A binder to the manganese transport regulator from Eubacteriales faces a largely polar site. It is built mostly of helices, whose acidic side chains lie among arginines, glutamines and tyrosines. Charged and polar groups are already well served by water, so a binder must repay the cost of covering them with suitable partners and a close fit.

The target sequence is: MEHLTIAMEHYLETVYDLCGDGGCRLSDVAARLEVSKASANNAMNVLASRGLVESEKYREIRLTEQGLRLAELLSHKHTILQRLLTQVMGVDPEQAYEDACAIEHVISADSVAHIQDFLRRYPPRSDQA

The starting binder is a nanobody (VHH) of 125 residues: QVQLQESGGGLVQAGGSLRLSCAASGRNYRFDAMGWFRKAPGKEREFVAAIVGREGTIYYADSVKGRFAFSRDNAKNTVYLQMNSLKPEDTAVYYCVAVLVALDLPSREEAYRYWGQGTQVTVSS

Predicted complex (target, then binder):
């Protein structure tokens, strides 16, 4: 699969956040990203041409299986980065969220796996706290 | 900045129902947990319910289990608390709460960074 642009990954992730494994409306995507409906429509056409989304009845948008797998990878990267920045680095949670959103599109899955292994060994999340 | 806004509170007779809503505004964060606490006059704030993670695991205080039902609408960053079979002891100010990274037990006040202004629920005899 050809790599998506960072902008297209943002759109894919937004569909994932709004729909999960269901459907969502184009207008909801546009509203969430604060873009025009025309811009959102163009992005959905690009994602559809890559086999990542599809149209459903009543103009709902839905992730394909491939789209869901990619969106889940991005979500996983976000979560691991957010935990690193907050738990280990002490970054303000709101700043860490923004930084994780930006970094997830450029960091390799292998690097995230290494960070995850580190976090598993990092003291402490209290199992009962 | 994130603001949590509760709605749906009010006066209801014992045995009645109310539905609380909490909407997050400002930044469209993916909260790792959202929930409800309540404060009755002369009592400490107490945990009511929370939803944790993308999978949506729901936790209830024993005092409300079976009577209250929690749900979440991810598209609107909104959670709902359906309160049925209300009792006078449910009278309280209900606070919506949220946190970006859930590192603590969902029943602890300290788990949550964001707190709403609260909505009054009054259950008459």
């Amino acid at each position: 699969m050809e790599h998506l642009t960072i902008a297209m990954e943002h759109y894919l992730e937004t569909v994932y956040d709004l729909c999960g494994d269901g459907g969502c409306r184009l207008s909801d995507v546009a509203a969430r990203l604060e873009v025009s409906k025309a811009s959102a429509n163009n992005a959905m056409n690009v994602l559809a041409s890559r086999g990542l989304v599809e149209s459903e009845k009543y103009r709902e948008i839905r992730l394909t299986e491939q789209g869901l797998r990619l969106a889940e990878l991005l979500s996983h990267k976000h979560t691991i980065l957010q935990r690193l920045l907050t738990q280990v680095m002490g970054v303000d949670p709101e700043q860490a969220y923004e930084d994780a959103c930006a970094i997830e599109h450029v960091i390799s899955a292998d690097s995230v796996a290494h960070i995850q292994d580190f976090l598993r060994r990092y003291p402490p999340r209290s199992d009962q706290a | 900045q994130v603001q949590l806004q509760e709605s749906g509170g009010g006066l209801v007779q014992a045995g009645g129902s109310l539905r609380l809503s909490c909407a997050a505004s400002g930044r469209n964060y993916r909260f790792d947990a959202m929930g409800w606490f309540r404060k009755a006059p002369g009592k400490e704030r107490e945990f009511v319910a929370a939803i944790v993670g993308r999978e949506g695991t729901i936790y209830y205080a024993d005092s409300v289990k079976g009577r209250f039902a929690f749900s979440r609408d991810n598209a609107k960053n909104t959670v709902y608390l359906q309160m049925n079979s209300l009792k006078p002891e449910d009278t309280a100010v209900y606070y919506c709460v949220a946190v970006l990274v859930a590192l603590d037990l969902p029943s602890r006040e300290e788990a949550y960074r964001y707190w709403g202004q609260g909505t009054q629920v009054t259950v008459s005899s």

Residues are numbered sequentially along each chain, without an antibody numbering scheme. Every structure and effect described here comes from computational prediction, and no binding has been measured. Each design makes one replacement in the current lead, the best design up to that point, and is compared with it.

In the starting model, the nanobody's CDR1 loop lies against the target's Arg32, Glu94, Tyr97 and Glu98 and reaches Asp17. CDR2 meets the target's Tyr16, a stretch of framework meets Arg32, and CDR3 spans Gln82, Gln87 and the region from Asp92 to Tyr97.

## Arginine 108 to methionine

Binding to the target is predicted to be preserved when arginine 108 is changed to methionine. In CDR3, Arg108 only grazes Ala129 at the end of the target chain, and Met108 has no persistent partner. Elsewhere, the binder's Arg27 stops resting against the target's Glu98. The charge at position 108 appears to contribute little, and the starting design remains the current lead.

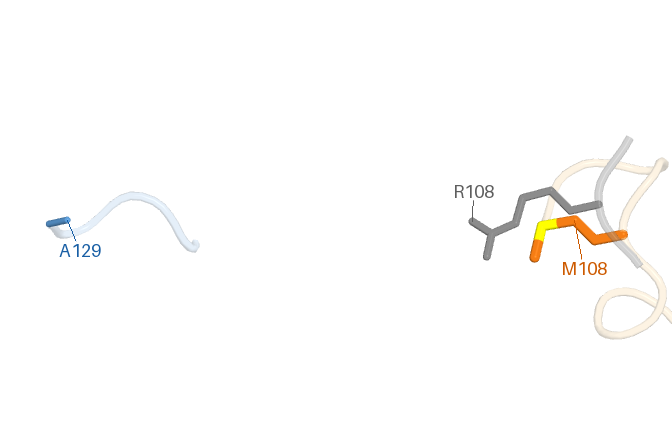
Arginine 108 to methionine near the target's Ala129, with the old side chain in gray, the new one in orange and target residues in blue. Each close-up shows one of several predicted models, with close polar atoms joined by dashes; the text goes by what most predictions agree on, which may be fewer bonds.

## Leucine 100 to tyrosine

Leucine 100 to tyrosine gives a much worse predicted binder. Leu100, in CDR3, nestles against the target's Pro93, Glu94 and Tyr97, where a proline ring, the carbon stem of a glutamate and an aromatic ring offer some nonpolar surface. With tyrosine, the model finds no reliable placement for the nanobody. A plausible reading is that the longer, rigid side chain does not fit the space that leucine fills. The replacement is discarded.

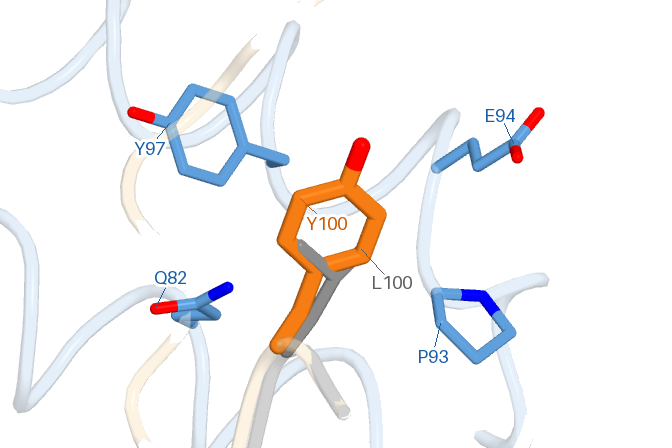
Leucine 100 to tyrosine, with the variant laid onto the earlier design's pose beside the target's Gln82, Pro93, Glu94 and Tyr97.

## Leucine 103 to threonine

Changing leucine 103 to threonine makes predicted binding stronger. Leu103 of CDR3 leans on the target's Gln87, whereas the shorter Thr103 only brushes it. No new interaction accounts for the gain. A small polar residue may suit these polar surroundings better than a hydrophobic one, or may favor a useful loop shape. This design becomes the current lead, and Thr103 is carried forward.

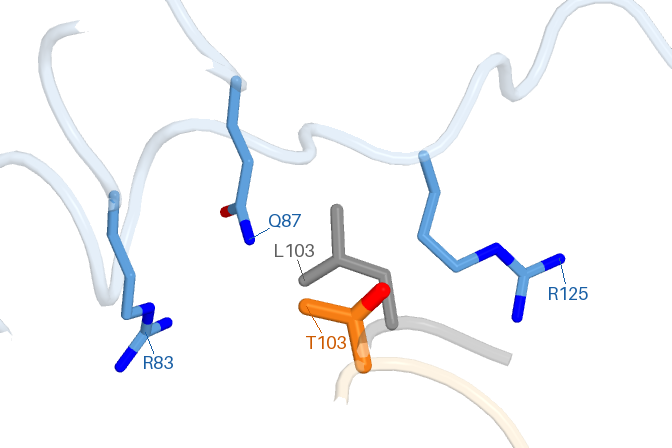
Leucine 103 to threonine, shown with the target's Arg83, Gln87 and Arg125.

## Tyrosine 29 to glycine

Modelled binding is severely impaired by changing tyrosine 29 to glycine. The ring of Tyr29, in CDR1, lies against the target's Glu94 and Tyr97, the same residues that the binder's Leu100 touches. The glycine variant yields no dependable complex. Glycine removes the whole contact surface and also loosens the backbone, and either effect could explain the loss. The current lead keeps Tyr29.

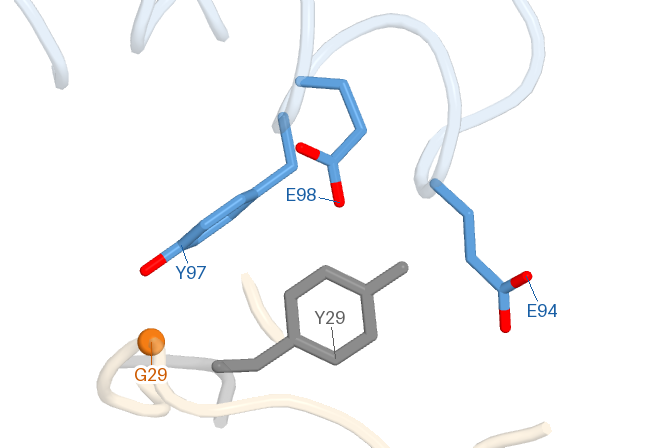
Tyrosine 29 to glycine, with the variant superimposed on the earlier design's pose near the target's Glu94, Tyr97 and Glu98.

## Arginine 30 to histidine

Arginine 30 to histidine yields a worse binder in the prediction. In the current lead, Arg30 of CDR1 forms salt bridges with the target's Glu13 and Asp17, hydrogen bonds to Ser75, and lies against Asp17 and Tyr97, with its backbone also bonded to Tyr97. With histidine the nanobody shifts, and the backbone of His30 instead bonds to the target's Glu65 and Arg69. The binder's Asn28 loses its contact with the target's Arg32, and the binder's Arg54 loses a hydrogen bond to Tyr16.

Histidine is shorter than arginine and mostly uncharged at neutral pH, so it is probably a poor substitute among these carboxylates. Arg30 is retained.

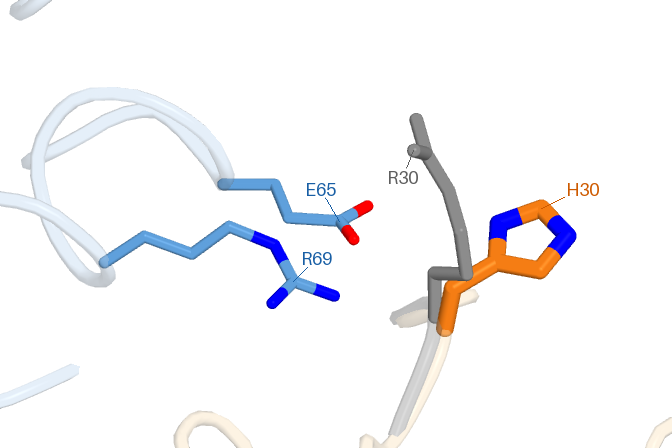
Arginine 30 to histidine, with the old binder laid onto the new pose beside the target's Glu65 and Arg69.

## Tyrosine 114 to arginine

Replacing tyrosine 114 with arginine makes computed binding far weaker. Tyr114, at the end of CDR3, both rests on the target's Glu94 and hydrogen bonds to it. Arginine might seem a natural partner for a glutamate, yet the variant cannot be placed on the target with confidence. The flat ring may supply a fit that a flexible chain cannot, and a new positive charge next to the binder's Arg113 may also be unwelcome. The current lead is unchanged.

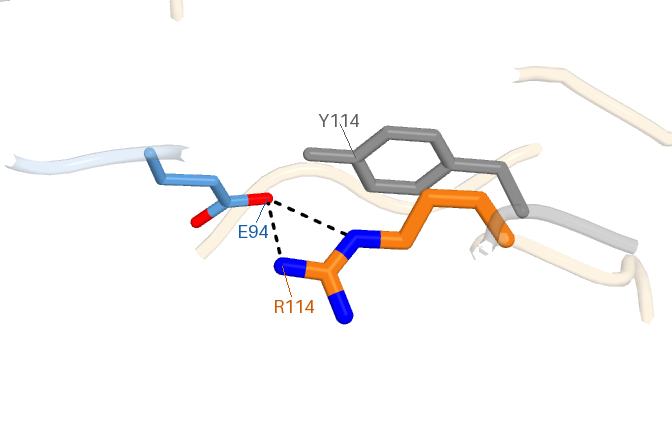
Tyrosine 114 to arginine beside the target's Glu94.

## Tyrosine 29 to asparagine

Binding is expected to be greatly impaired when tyrosine 29 becomes asparagine. As with glycine, no convincing arrangement of the two proteins emerges. Asparagine can form hydrogen bonds and lacks glycine's unusual flexibility, but it cannot cover the target's Glu94 and Tyr97 as the ring does. Together, these replacements suggest that the large aromatic surface is what matters, and Tyr29 stays.

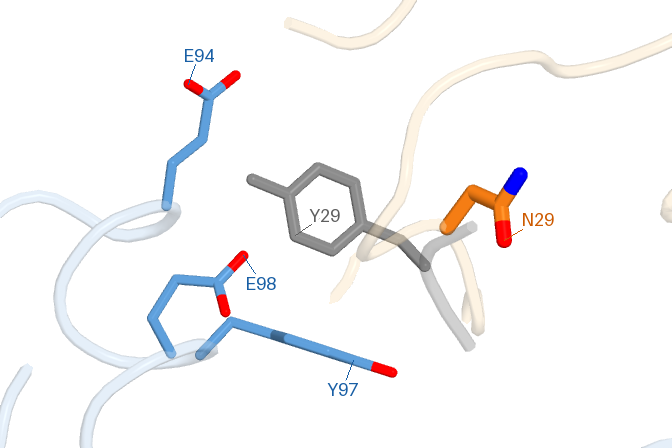
Tyrosine 29 to asparagine, with the variant overlaid on the earlier design's pose near the target's Glu94, Tyr97 and Glu98.

## Asparagine 28 to threonine

Asparagine 28 to threonine brings essentially no change in predicted binding. Both side chains sit against the target's Arg32 from this CDR1 position, so one small polar residue seems to serve as well as the other. The binder's framework residue Asn74 gains a hydrogen bond to the backbone of the target's Asp17, without evident benefit. The replacement is not adopted.

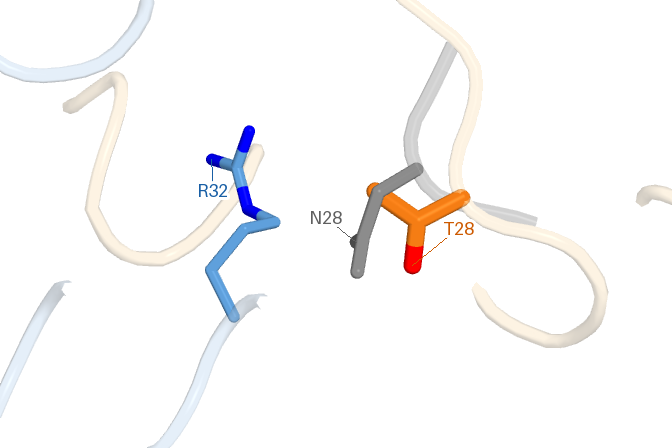
Asparagine 28 to threonine next to the target's Arg32.

## Valine 101 to aspartate

Changing valine 101 to aspartate makes modelled binding much stronger. In the current lead, Val101 of CDR3 touches the target's Gln82 and Arg83 but offers nothing to the arginine's charge. Asp101, of similar size, keeps those contacts and adds a salt bridge with Arg83.

Other interactions appear across the interface. The binder's Tyr29 hydrogen bonds to the target's Glu98, its Asn74 bonds to the backbone of Asp17, and its Arg113 forms a salt bridge with Glu94. The likeliest interpretation is that pairing with Arg83 is favorable in itself and helps the whole nanobody settle. This design, carrying Thr103 and Asp101, becomes the current lead.

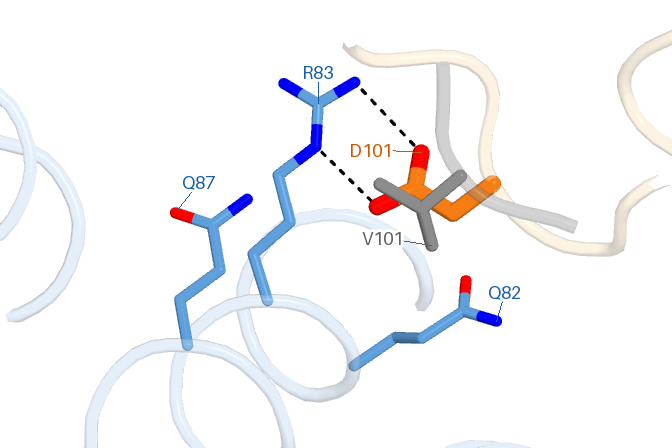
Valine 101 to aspartate, shown with the target's Gln82, Arg83 and Gln87.

## Arginine 54 to tyrosine

Predicted binding to the target is impaired on changing arginine 54 to tyrosine. Arg54, in CDR2, lies along the target's Tyr16, hydrogen bonds to its backbone and forms a salt bridge with Asp17. Tyr54 keeps both interactions with Tyr16 but cannot form the salt bridge, which probably explains the decline. A hydrogen bond from the binder's Arg30 to the target's Ser75 and a contact between the binder's Asn74 and the target's Leu18 appear but do not compensate. Arg54 is kept.

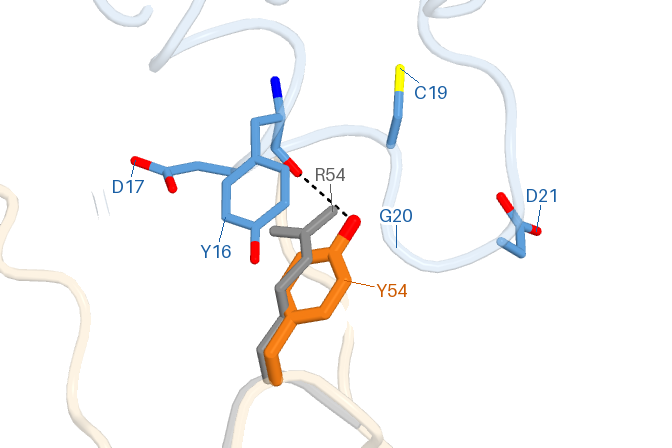
Arginine 54 to tyrosine, shown with the target's Tyr16, Asp17, Cys19, Gly20 and Asp21.

## Asparagine 28 to proline

Asparagine 28 to proline leaves computed binding about the same. In the current lead, Asn28 hydrogen bonds to the backbone of the target's Arg32, while Pro28 simply rests against that residue. The binder's Arg54 gains a hydrogen bond to the backbone of the target's Gly20, and the salt bridge between the binder's Arg113 and the target's Glu94 disappears. Since both threonine and proline are tolerated, position 28 seems to need only modest contact. The current lead stands.

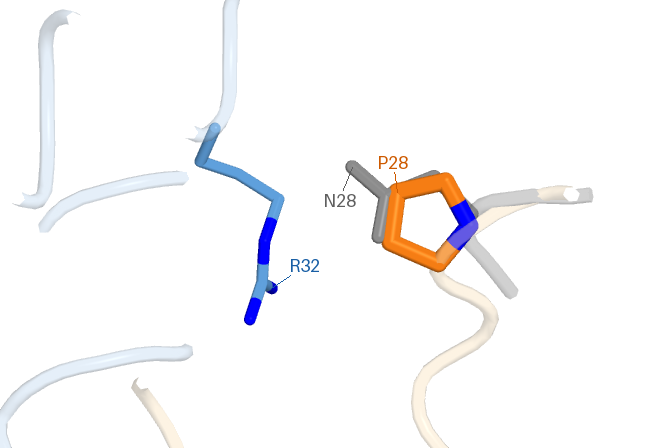
Asparagine 28 to proline beside the target's Arg32.

## Arginine 54 to serine

Replacing arginine 54 with serine makes predicted binding much weaker. The model no longer settles on a trustworthy complex. Serine lacks the charge to pair with the target's Asp17 and is probably too short to lie along Tyr16. Tyrosine, which kept the Tyr16 contacts, was less damaging, so reach appears to count as well as charge. The replacement is dropped.

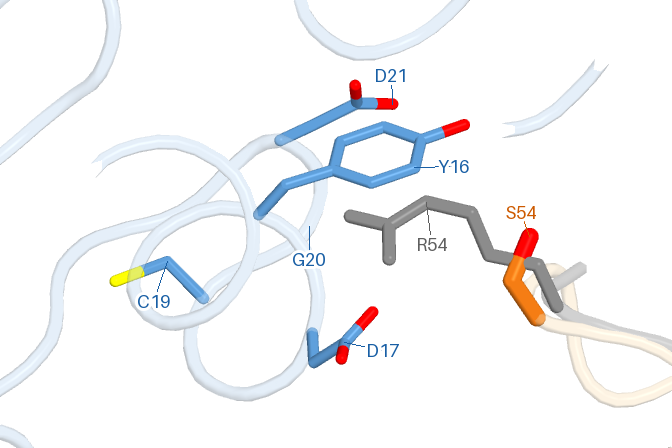
Arginine 54 to serine, with the variant laid onto the earlier design's pose near the target's Tyr16, Asp17, Cys19, Gly20 and Asp21.

## Arginine 54 to asparagine

In the model, binding is strongly impaired when arginine 54 becomes asparagine. Here too the nanobody's position is left uncertain. An amide can donate hydrogen bonds, but on so short a stem it presumably cannot reproduce arginine's contacts with the target's Tyr16 and Asp17. The replacements at this position suggest that a large side chain maintains the Tyr16 contact and that positive charge adds to it. The current lead retains Arg54.

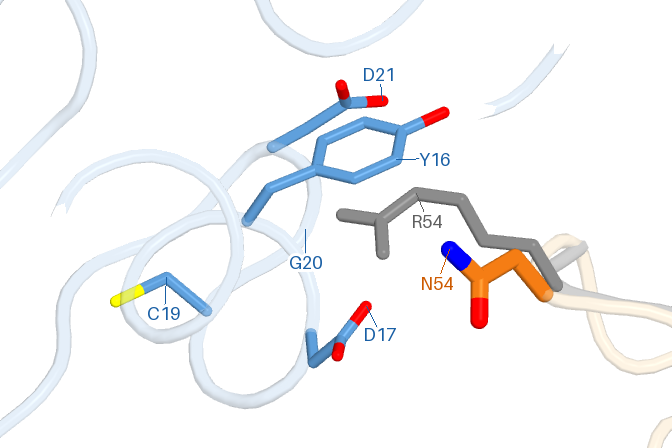
Arginine 54 to asparagine, with the variant superimposed on the earlier design's pose near the target's Tyr16, Asp17, Cys19, Gly20 and Asp21.

## Arginine 30 to histidine alongside Asp101

Arginine 30 to histidine, now in the lead that carries Asp101, produces a worse predicted binder. This time His30 keeps arginine's contact with the target's Asp17 and the backbone hydrogen bond to Tyr97, but the salt bridge with Asp17 is lost. The comparison is cleaner than the earlier one, in which the nanobody moved, and points more directly to the value of a positive charge here. Arg30 stays in place.

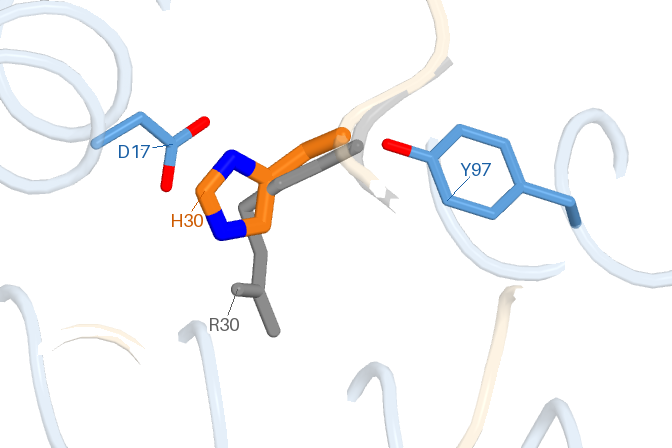
Arginine 30 to histidine, shown with the target's Asp17 and Tyr97.

## Leucine 100 to alanine

Changing leucine 100 to alanine makes expected binding far weaker. Leu100 fits against the target's Glu94 and Tyr97 in the current lead, and with only a methyl group in its place no credible complex is found. Since the larger tyrosine is also poorly tolerated, this spot appears to require a nonpolar side chain of about leucine's size. The replacement is not kept.

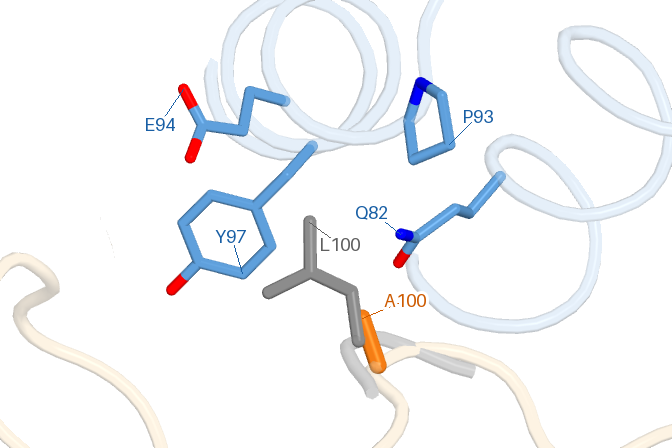
Leucine 100 to alanine, with the variant overlaid on the earlier design's pose beside the target's Gln82, Pro93, Glu94 and Tyr97.

## The resulting design and the target's preferences

The best design overall combines leucine 103 to threonine with valine 101 to aspartate. It is predicted to bind far better than the starting nanobody, although its modelled interface is only moderately confident.

Its sequence is: QVQLQESGGGLVQAGGSLRLSCAASGRNYRFDAMGWFRKAPGKEREFVAAIVGREGTIYYADSVKGRFAFSRDNAKNTVYLQMNSLKPEDTAVYYCVAVLDATDLPSREEAYRYWGQGTQVTVSS

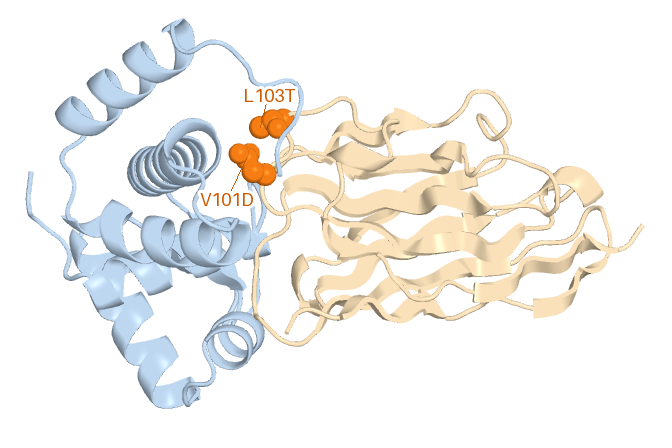
The whole final complex, with the target in pale blue, the binder in pale orange and the side chains that differ from the start as orange spheres.

The predictions favor a binder that covers the target's Glu94 and Tyr97 with well-fitted side chains: an aromatic ring at position 29, leucine at 100 and tyrosine at 114. Around this core they favor charges matched to their local partners, with arginines at binder positions 30 and 54 facing the target's Asp17, and aspartate at 101 facing Arg83. Threonine is preferred to leucine at binder position 103, while positions 28 and 108 tolerate the replacements tried.

The changes to avoid, on these predictions, are shrinking the binder's residues at 29, 54 or 100, enlarging 100 to tyrosine, and removing the positive charge at 30 or 54. Nor do they favor trading the ring at 114 for an arginine, even with a target glutamate beside it.